Researcher: A loop tryptophan stands out at this site on the target, a (2Fe-2S)-binding protein from Terriglobia. The target sequence is: MPLVKVGSRSELPPGAMAGVTAGGSTLVLCHANGEVHALEGVCPHREGPLAHGALHGNWIVCPWHAWEFDCVTGANDYNPEIRLKKYAVTIQDDDIFVDLS

The starting antibody Fv, numbered sequentially along each chain, is: VH: QVQLQQSGAELVKPGASVKLSCKASGYSFTDSLFQWVKQRPGQGLEWIGEIFPGDDKINYNQKFKGKATLTVDTSSSTAYMQLSSLTSEDSAVYYCANWYVYAEYWGQGTTLTVSS VL: DVVMTQTPLSLPVSLGDQASISCRSSQSLLEKGSPNLVHWYLQKPGQSPKLLIYKVSKRASGVPDRFSGSGSGTDFTLKISRVEAEDLGVYFCSQVSKTPDTFGGGTKLEIK

The predicted pose of the binder on its target:
């Protein structure tokens, strides 16, 4: 799959998250640890919208039941066998691109 | 300040229906999850179900399917629970509670009495 | 449904004592990718429940550090290192890992 533009770096400051739909997938973008990460945007517990939660350090916190995922690895805080899919991010100028493959 | 204000006590006859309300203030209504909990005197807490005001997602305790119907009105920031076909077993205090990220707030409870 | 069994049902203490309340689930809350989502509440007479501990061990905002939670799988514990008068009431555990959410039967913490 080709790169898909999903947002602007200037609109995603450090500590911010944003929800996006790209190629039929719901994603969450987070700016943590000096980097922008793109992950599955739906919590596997009860389908909570991760982008509506909080970002604490590297941790994405689901708004519904407080499941936490490391935005760098995608891993859950209690059970690392639960992982969000990560997508490769490319930034060109101010544009954020995601490889959906 | 986050507050959940529940509707007042209800006295109803068996076989009737009632609609309880839970009005939220002090935060974004559509970012959080609402749940409803039943507590009978001298008994523990029973989870009835949960609703997310931002979409149509509702999860019911199977025990309460057909008994309870959860809805929201985002324009008034109010969550509702309708209880149908009331019996004396439905007499209880009913709480709404709201969860967002690491915080949970509870309403003051609504006492429902079903009496012939 | 997951049954949450609390012990003891009543816990008489003196002020300043350590208190320990146990909650056991009827099935592992880690099974097949379920994380431990166990919460602890205090309900005082005439009041709604108040969240104390979420996700097994994390204190809710404003909860004193004398409260701590621990556990995994099936066995979960709430401890109060030094009981104060404001800590008296009924404690409930809950699990949110599996639908439906379920609560323990409660433990009354009271002065002996």
């Amino acid at each position: 799959m080709p790169l898909v533009k999903v947002g602007s770096r200037s609109e995603l400051p450090p500590g911010a998250m944003a929800g996006v739909t790209a190629g039929g997938s719901t994603l969450v973008l987070c700016h943590a640890n000096g980097e922008v990460h793109a992950l599955e945007g739906v919590c596997p517990h009860r389908e909570g919208p991760l982008a509506h939660g909080a970002l604490h350090g590297n941790w994405i916190v689901c708004p519904w039941h407080a499941w936490e995922f490391d935005c760098v690895t995608g891993a859950n805080d209690y059970n690392p066998e639960i992982r969000l899919k990560k997508y490769a991010v490319t930034i060109q100028d101010d544009d954020i691109f995601v490889d959906l493959s | 300040q986050v507050q959940l204000q529940q509707s007042g006590a209800e006295l109803v006859k068996p076989g009737a229906s009632v609609k309880l309300s839970c009005k939220a203030s002090g935060y974004s209504f559509t970012d959080s999850l609402f749940q409803w909990v039943k507590q009978r005197p001298g008994q523990g807490l029973e989870w009835i179900g949960e609703i997310f005001p931002g979409d149509d997602k509702i999860n019911y305790n199977q025990k309460f399917k057909g008994k309870a119907t959860l809805t929201v009105d985002t324009s008034s920031s109010t969550a509702y629970m309708q209880l149908s076909s009331l019996t004396s077993e439905d007499s209880a205090v009913y709480y709404c509670a709201n969860w967002y990220v690491y915080a949970e707030y509870w309403g003051q409870g609504t006492t429902l009495t079903v009496s012939s | 449904d997951v049954v949450m069994t609390q012990t003891p049902l009543s816990l008489p203490v003196s002020l300043g004592d350590q208190a320990s309340i146990s909650c056991r689930s009827s099935q592992s809350l880690l099974e097949k990718g379920s994380p431990n989502l166990v919460h602890w509440y205090l309900q005082k007479p005439g009041q709604s429940p108040k969240l104390l501990i979420y996700k097994v061990s994390k204190r809710a905002s404003g909860v004193p550090d004398r409260f701590s939670g621990s556990g995994s799988g099936t066995d979960f514990t709430l401890k109060i290192s030094r009981v104060e008068a404001e800590d008296l009431g009924v404690y409930f555990c809950s699990q949110v890992s599996k639908t439906p959410d379920t609560f323990g039967g409660g433990t009354k913490l009271e002065i002996k």

How do they meet?

Modeller: The structures and binding outcomes are all predictions from modeled interfaces, with nothing measured. That tryptophan, target W64, lies against VH L33, F52, K57 and W99. Target R46 pairs with VH E50 and VL D101, while VL K55 pairs with target E68 and D77.

Researcher: What does VH F52L with VL V96A do?

Modeller: Predicted affinity falls, so the start remains the best design so far. In CDR-H2, leucine still touches target P49 and W64, but the CDR-L3 alanine no longer reaches target H65. Both edits shrink nonpolar side chains, and either could be responsible.

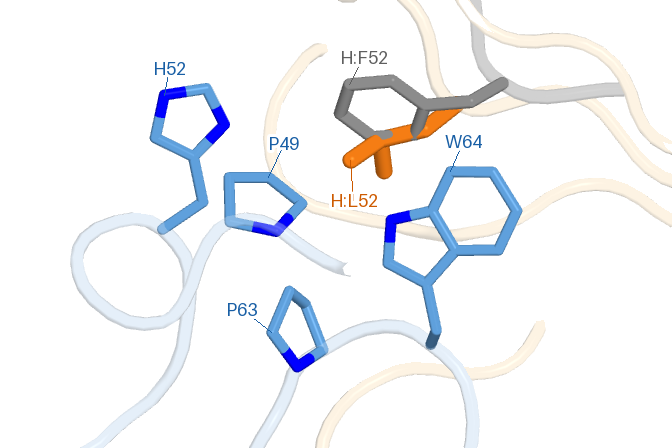
VH F52L beside target P49, H52, P63 and W64, with the old side chain gray, the new orange and the target blue. Only one of the repeated predictions is pictured each time, with dashes for its possible hydrogen bonds; the text goes by what most predictions agree on, which may be fewer bonds.

Researcher: And VL D101W?

Modeller: It ranks worse. This CDR-L3 aspartate gives up its salt bridge to target R46 for tryptophan packing on target H65. Even with new contacts elsewhere, bulk seems a poor substitute for the complementary charge.

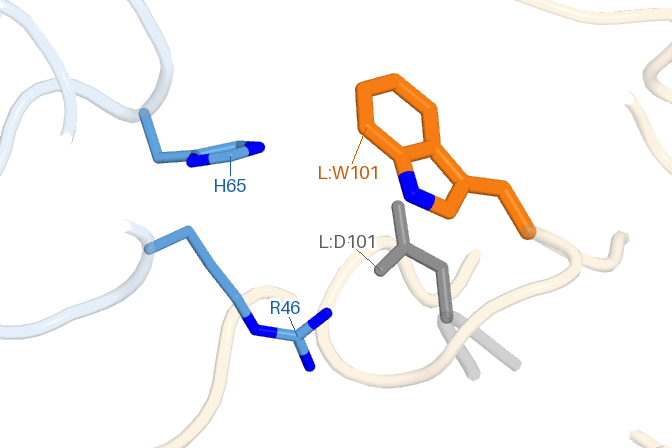
VL D101W with target R46 and H65.

Researcher: How about VH Y102R with VL P100R?

Modeller: That is a predicted gain, and becomes the best design so far. In CDR-H3, arginine turns a hydrogen bond to target E68 into a salt bridge, still lying against target H56. VL R100 adds a backbone hydrogen bond to target R46, which proline, lacking an amide hydrogen, cannot donate. Either edit may help.

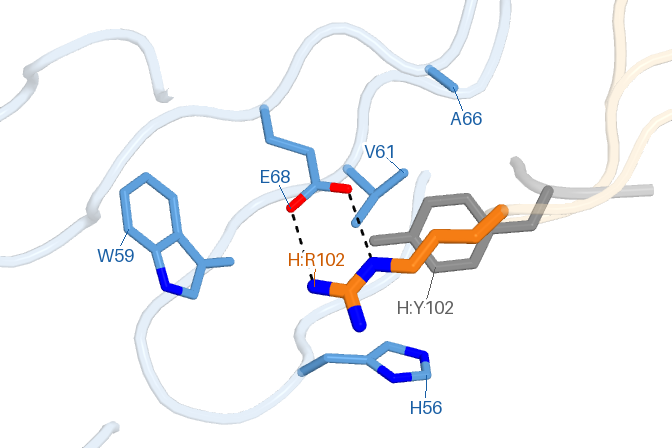
VH Y102R with target H56, W59, V61, A66 and E68.

Researcher: What about VH F52W?

Modeller: Predicted binding is improved, and the edit is kept. Tryptophan retains phenylalanine's contacts with target P49, H52 and W64 and also reaches P63. The broader ring probably covers this patch of prolines and aromatics more fully.

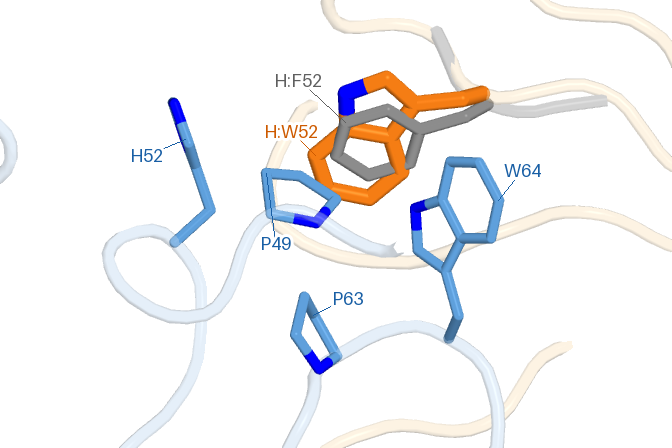
VH F52W with target P49, H52, P63 and W64.

Researcher: Take VH V101K with VL L37M/K55S.

Modeller: The predicted loss is large. VH 101 leaves target A54 and H56, and VL 37 keeps target W67 but loses H45. In CDR-L2, serine forfeits lysine's salt bridges to target E68 and D77 and its hydrogen bond to the A66 backbone. The blame cannot be divided.

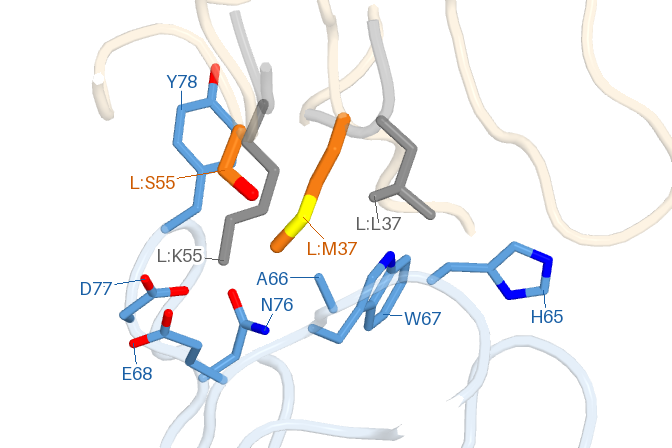
VL L37M/K55S with target A66, W67, E68, D77 and their neighbors.

Researcher: And VH T30S/R102L with VL K55S?

Modeller: It ranks far worse. VH 30 has no stable contact either way, but the other edits strip positive charges from beside target E68. VL K58 picks up a salt bridge there, apparently too little to compensate.

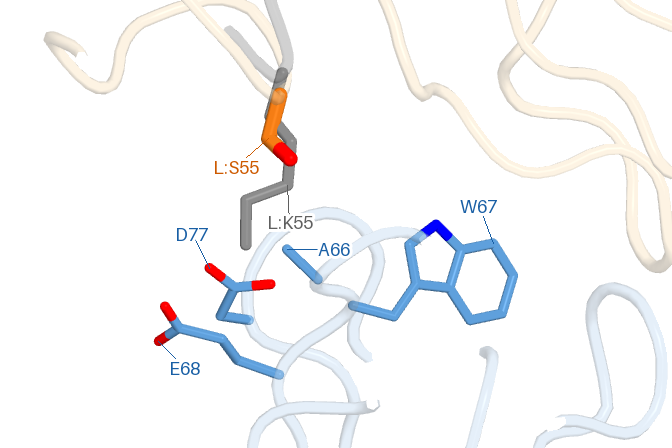
VL K55S with target A66, W67, E68 and D77.

Researcher: What happens with VH L33I/W52F?

Modeller: Predicted binding is reduced. In CDR-H1, isoleucine touches target W64 and H65 just as leucine does. Phenylalanine gains target H65 but loses P49, H52 and P63, making the smaller ring the likelier cause.

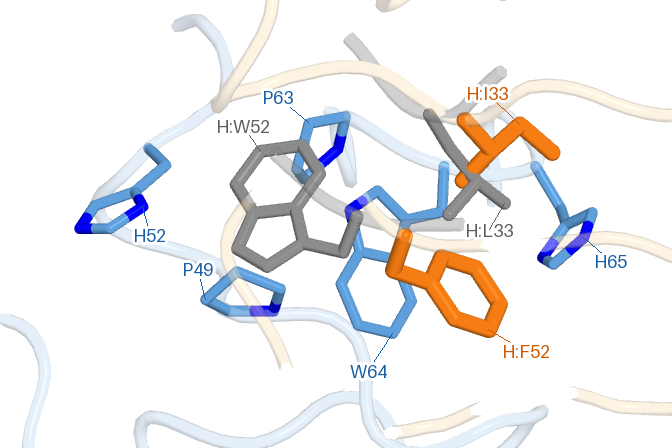
VH L33I/W52F with target P49, H52, P63, W64 and H65.

Researcher: How does VH W52F fare with VL L37D/T99L?

Modeller: Predicted affinity falls sharply. Phenylalanine loses target H52 and P63, while VL 99 only grazes target R46 before and after. VL D37 trades packing on target H45 and W67 for a hydrogen bond to W67, and partly burying its charge may add to the cost.

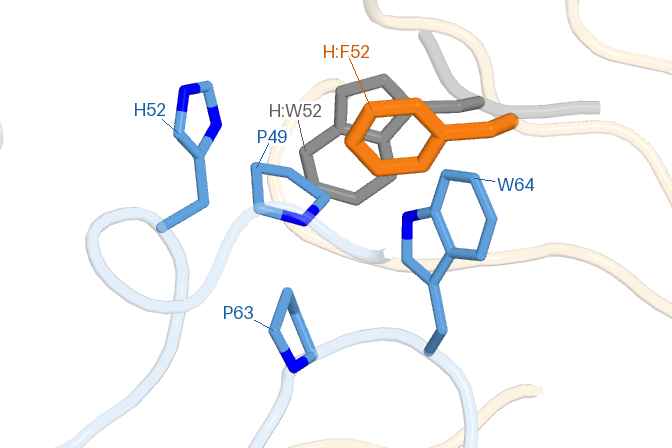
VH W52F with target P49, H52, P63 and W64.

Researcher: And VH W52F with VL R100P?

Modeller: This gives a large predicted loss. The ring loses target P63, and backbone hydrogen bonds from VL S97, K98 and R100 to target R46 disappear, though V96 and T99 bond to it instead. Since phenylalanine versus tryptophan alone makes a smaller difference, proline probably hurts too, perhaps by reshaping CDR-L3.

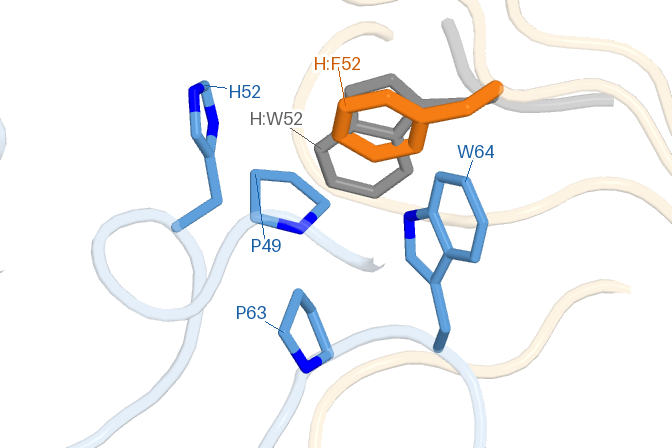
VH W52F beside target P49, H52, P63 and W64.

Researcher: What of VH L33P/K57M?

Modeller: The pair is predicted to impair binding severely. Proline keeps target W64 but loses H65. Methionine leaves W64 and merely rests against target E47, where lysine forms a salt bridge. Both packing and charge pairing suffer, and this trial cannot separate them.

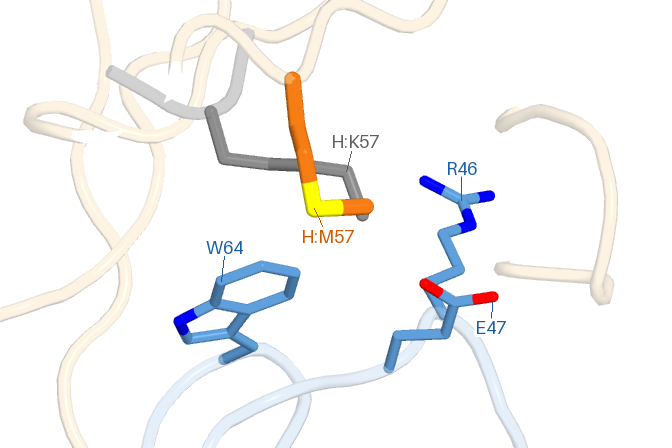
VH K57M with target R46, E47 and W64.

Researcher: And VL P35A?

Modeller: Predicted affinity drops. This CDR-L1 proline touches target W67, Y78 and I82, whereas alanine reaches only W67. The patch appears to want more nonpolar surface than a methyl group offers.

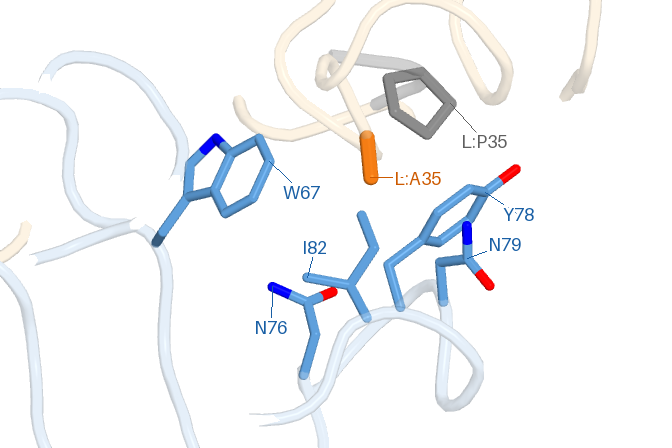
VL P35A with target W67, N76, Y78, N79 and I82.

Researcher: Consider VH R102H with VL K55R/T99I.

Modeller: Predicted binding is greatly reduced. Histidine swaps the salt bridge to target E68 for a hydrogen bond, and packs on target V61 instead of H56. Yet VL R55 keeps lysine's bonds and adds contacts, including target Y78, while VL 99 still just brushes target R46. The lost charge may matter, but the contacts don't explain so large a drop.

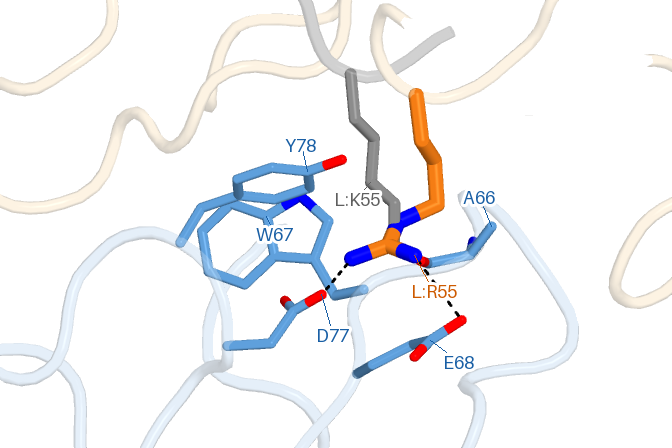
VL K55R with target A66, W67, E68, D77 and Y78.

Researcher: What does VL L30M/N36T/L37V do?

Modeller: It ranks better and is now the best design so far. Methionine reaches target Y78, and valine exchanges target H45 for Y78 while keeping W67. Threonine gives up asparagine's hydrogen bond to W67 and scarcely touches either ring. Nonpolar packing around Y78 plausibly drives the change, though no CDR-L1 edit here is isolated.

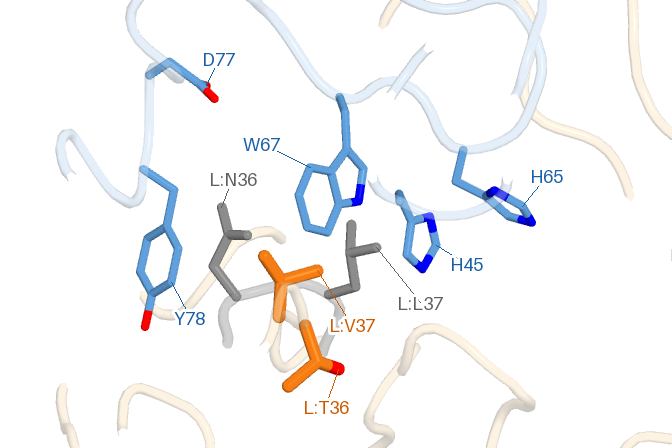
VL N36T/L37V with target H45, H65, W67, D77 and Y78.

Researcher: And VH W52F with VL M30L?

Modeller: A predicted loss follows. Leucine touches target Y78 as methionine does, while phenylalanine again misses target P63. The smaller ring could account for it, so little can be concluded about VL 30.

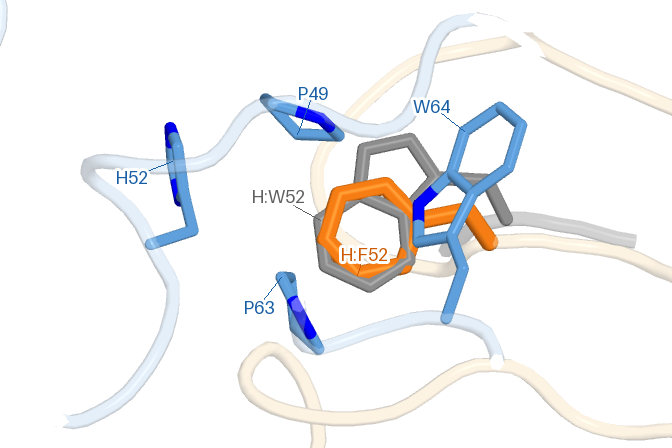
VH W52F against target P49, H52, P63 and W64.

Researcher: How about VH E50F with VL V96I?

Modeller: It ranks far worse, and the pose is too uncertain to read new contacts from. Phenylalanine cannot supply glutamate's salt bridge to target R46 or its hydrogen bond to H65. That seems more disruptive than slightly enlarging the valine beside target H45 and H65.

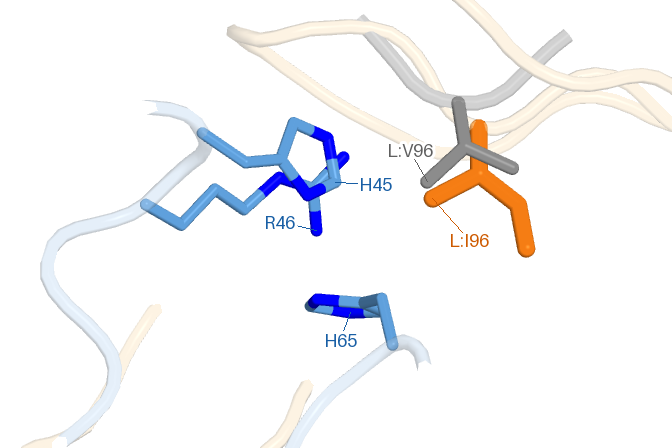
VL V96I with target H45, R46 and H65.

Researcher: And VL S97L?

Modeller: It is predicted to impair binding. The backbone bonds to target H45 and R46 survive, but leucine adds no packing. VL V96 loses its bond to H45 and VL M30 leaves target Y78, so the bulk may shift its surroundings, despite a new bond from VL K98 to target P44.

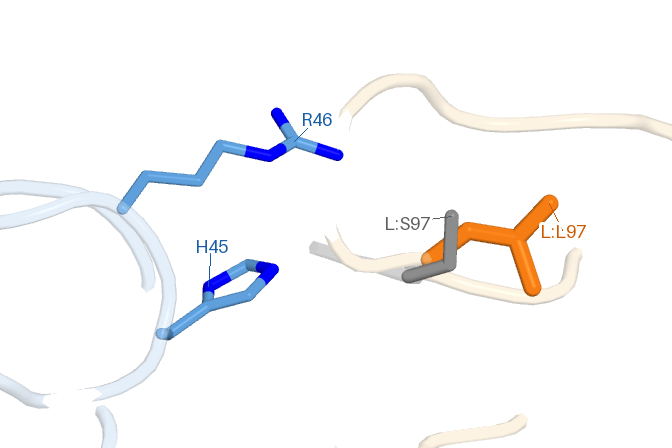
VL S97L with target H45 and R46.

Researcher: What about VL P35L/V96I?

Modeller: Predicted affinity rises, and both edits are kept. Leucine spans target W67 and I82, where proline in the preceding design touches only W67. Isoleucine keeps its packing and backbone bond with target H45 but loses H65. The contacts point toward leucine without proving it, and isoleucine's acceptance here casts further suspicion on VH E50F.

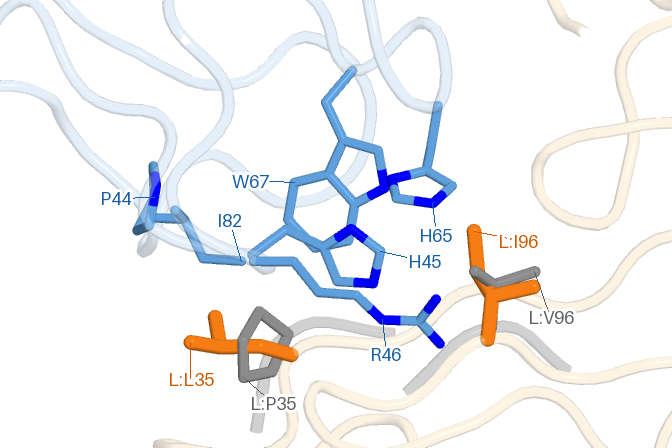
VL P35L/V96I with target P44, H45, R46, H65, W67 and I82.

Researcher: Which design comes out best overall?

Modeller: This one, with VH F52W/Y102R and VL L30M/P35L/N36T/L37V/V96I/P100R. It ranks far better than the start, and its predicted interface is confident. Its sequence is: VH: QVQLQQSGAELVKPGASVKLSCKASGYSFTDSLFQWVKQRPGQGLEWIGEIWPGDDKINYNQKFKGKATLTVDTSSSTAYMQLSSLTSEDSAVYYCANWYVRAEYWGQGTTLTVSS VL: DVVMTQTPLSLPVSLGDQASISCRSSQSLMEKGSLTVVHWYLQKPGQSPKLLIYKVSKRASGVPDRFSGSGSGTDFTLKISRVEAEDLGVYFCSQISKTRDTFGGGTKLEIK

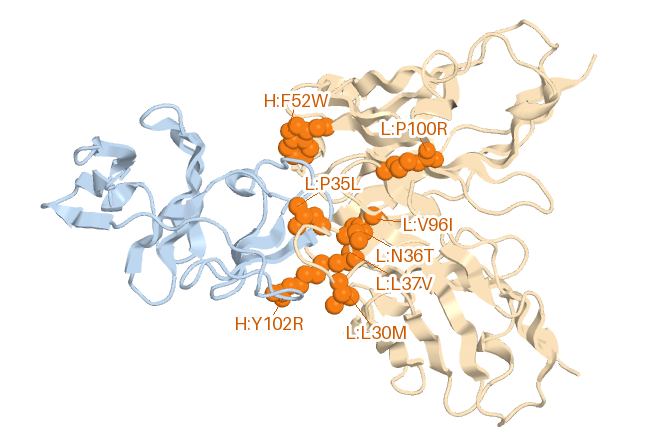
The final complex, target pale blue and binder pale orange, with side chains that differ from the start as orange spheres.

Researcher: So what does this target want?

Modeller: The predictions favor matched charges alongside close nonpolar packing. Target R46 wants acids at VH 50 and VL 101, plus backbone hydrogen bonds from CDR-L3, with a small serine at VL 97 and arginine rather than proline at VL 100. The acidic patch at target E68 and D77 suits VH R102 and VL K55.

Target P49, H52, P63 and W64 favor tryptophan at VH 52, with VH L33 and K57 also against W64. Target W67, Y78 and I82 suit nonpolar CDR-L1 side chains such as VL M30, L35 and V37, though these are supported only in combination.

The predictions argue against trading salt bridges for bulk, shrinking VH 52 or VL 35, enlarging VL 97 and, less certainly, placing an acid at VL 37.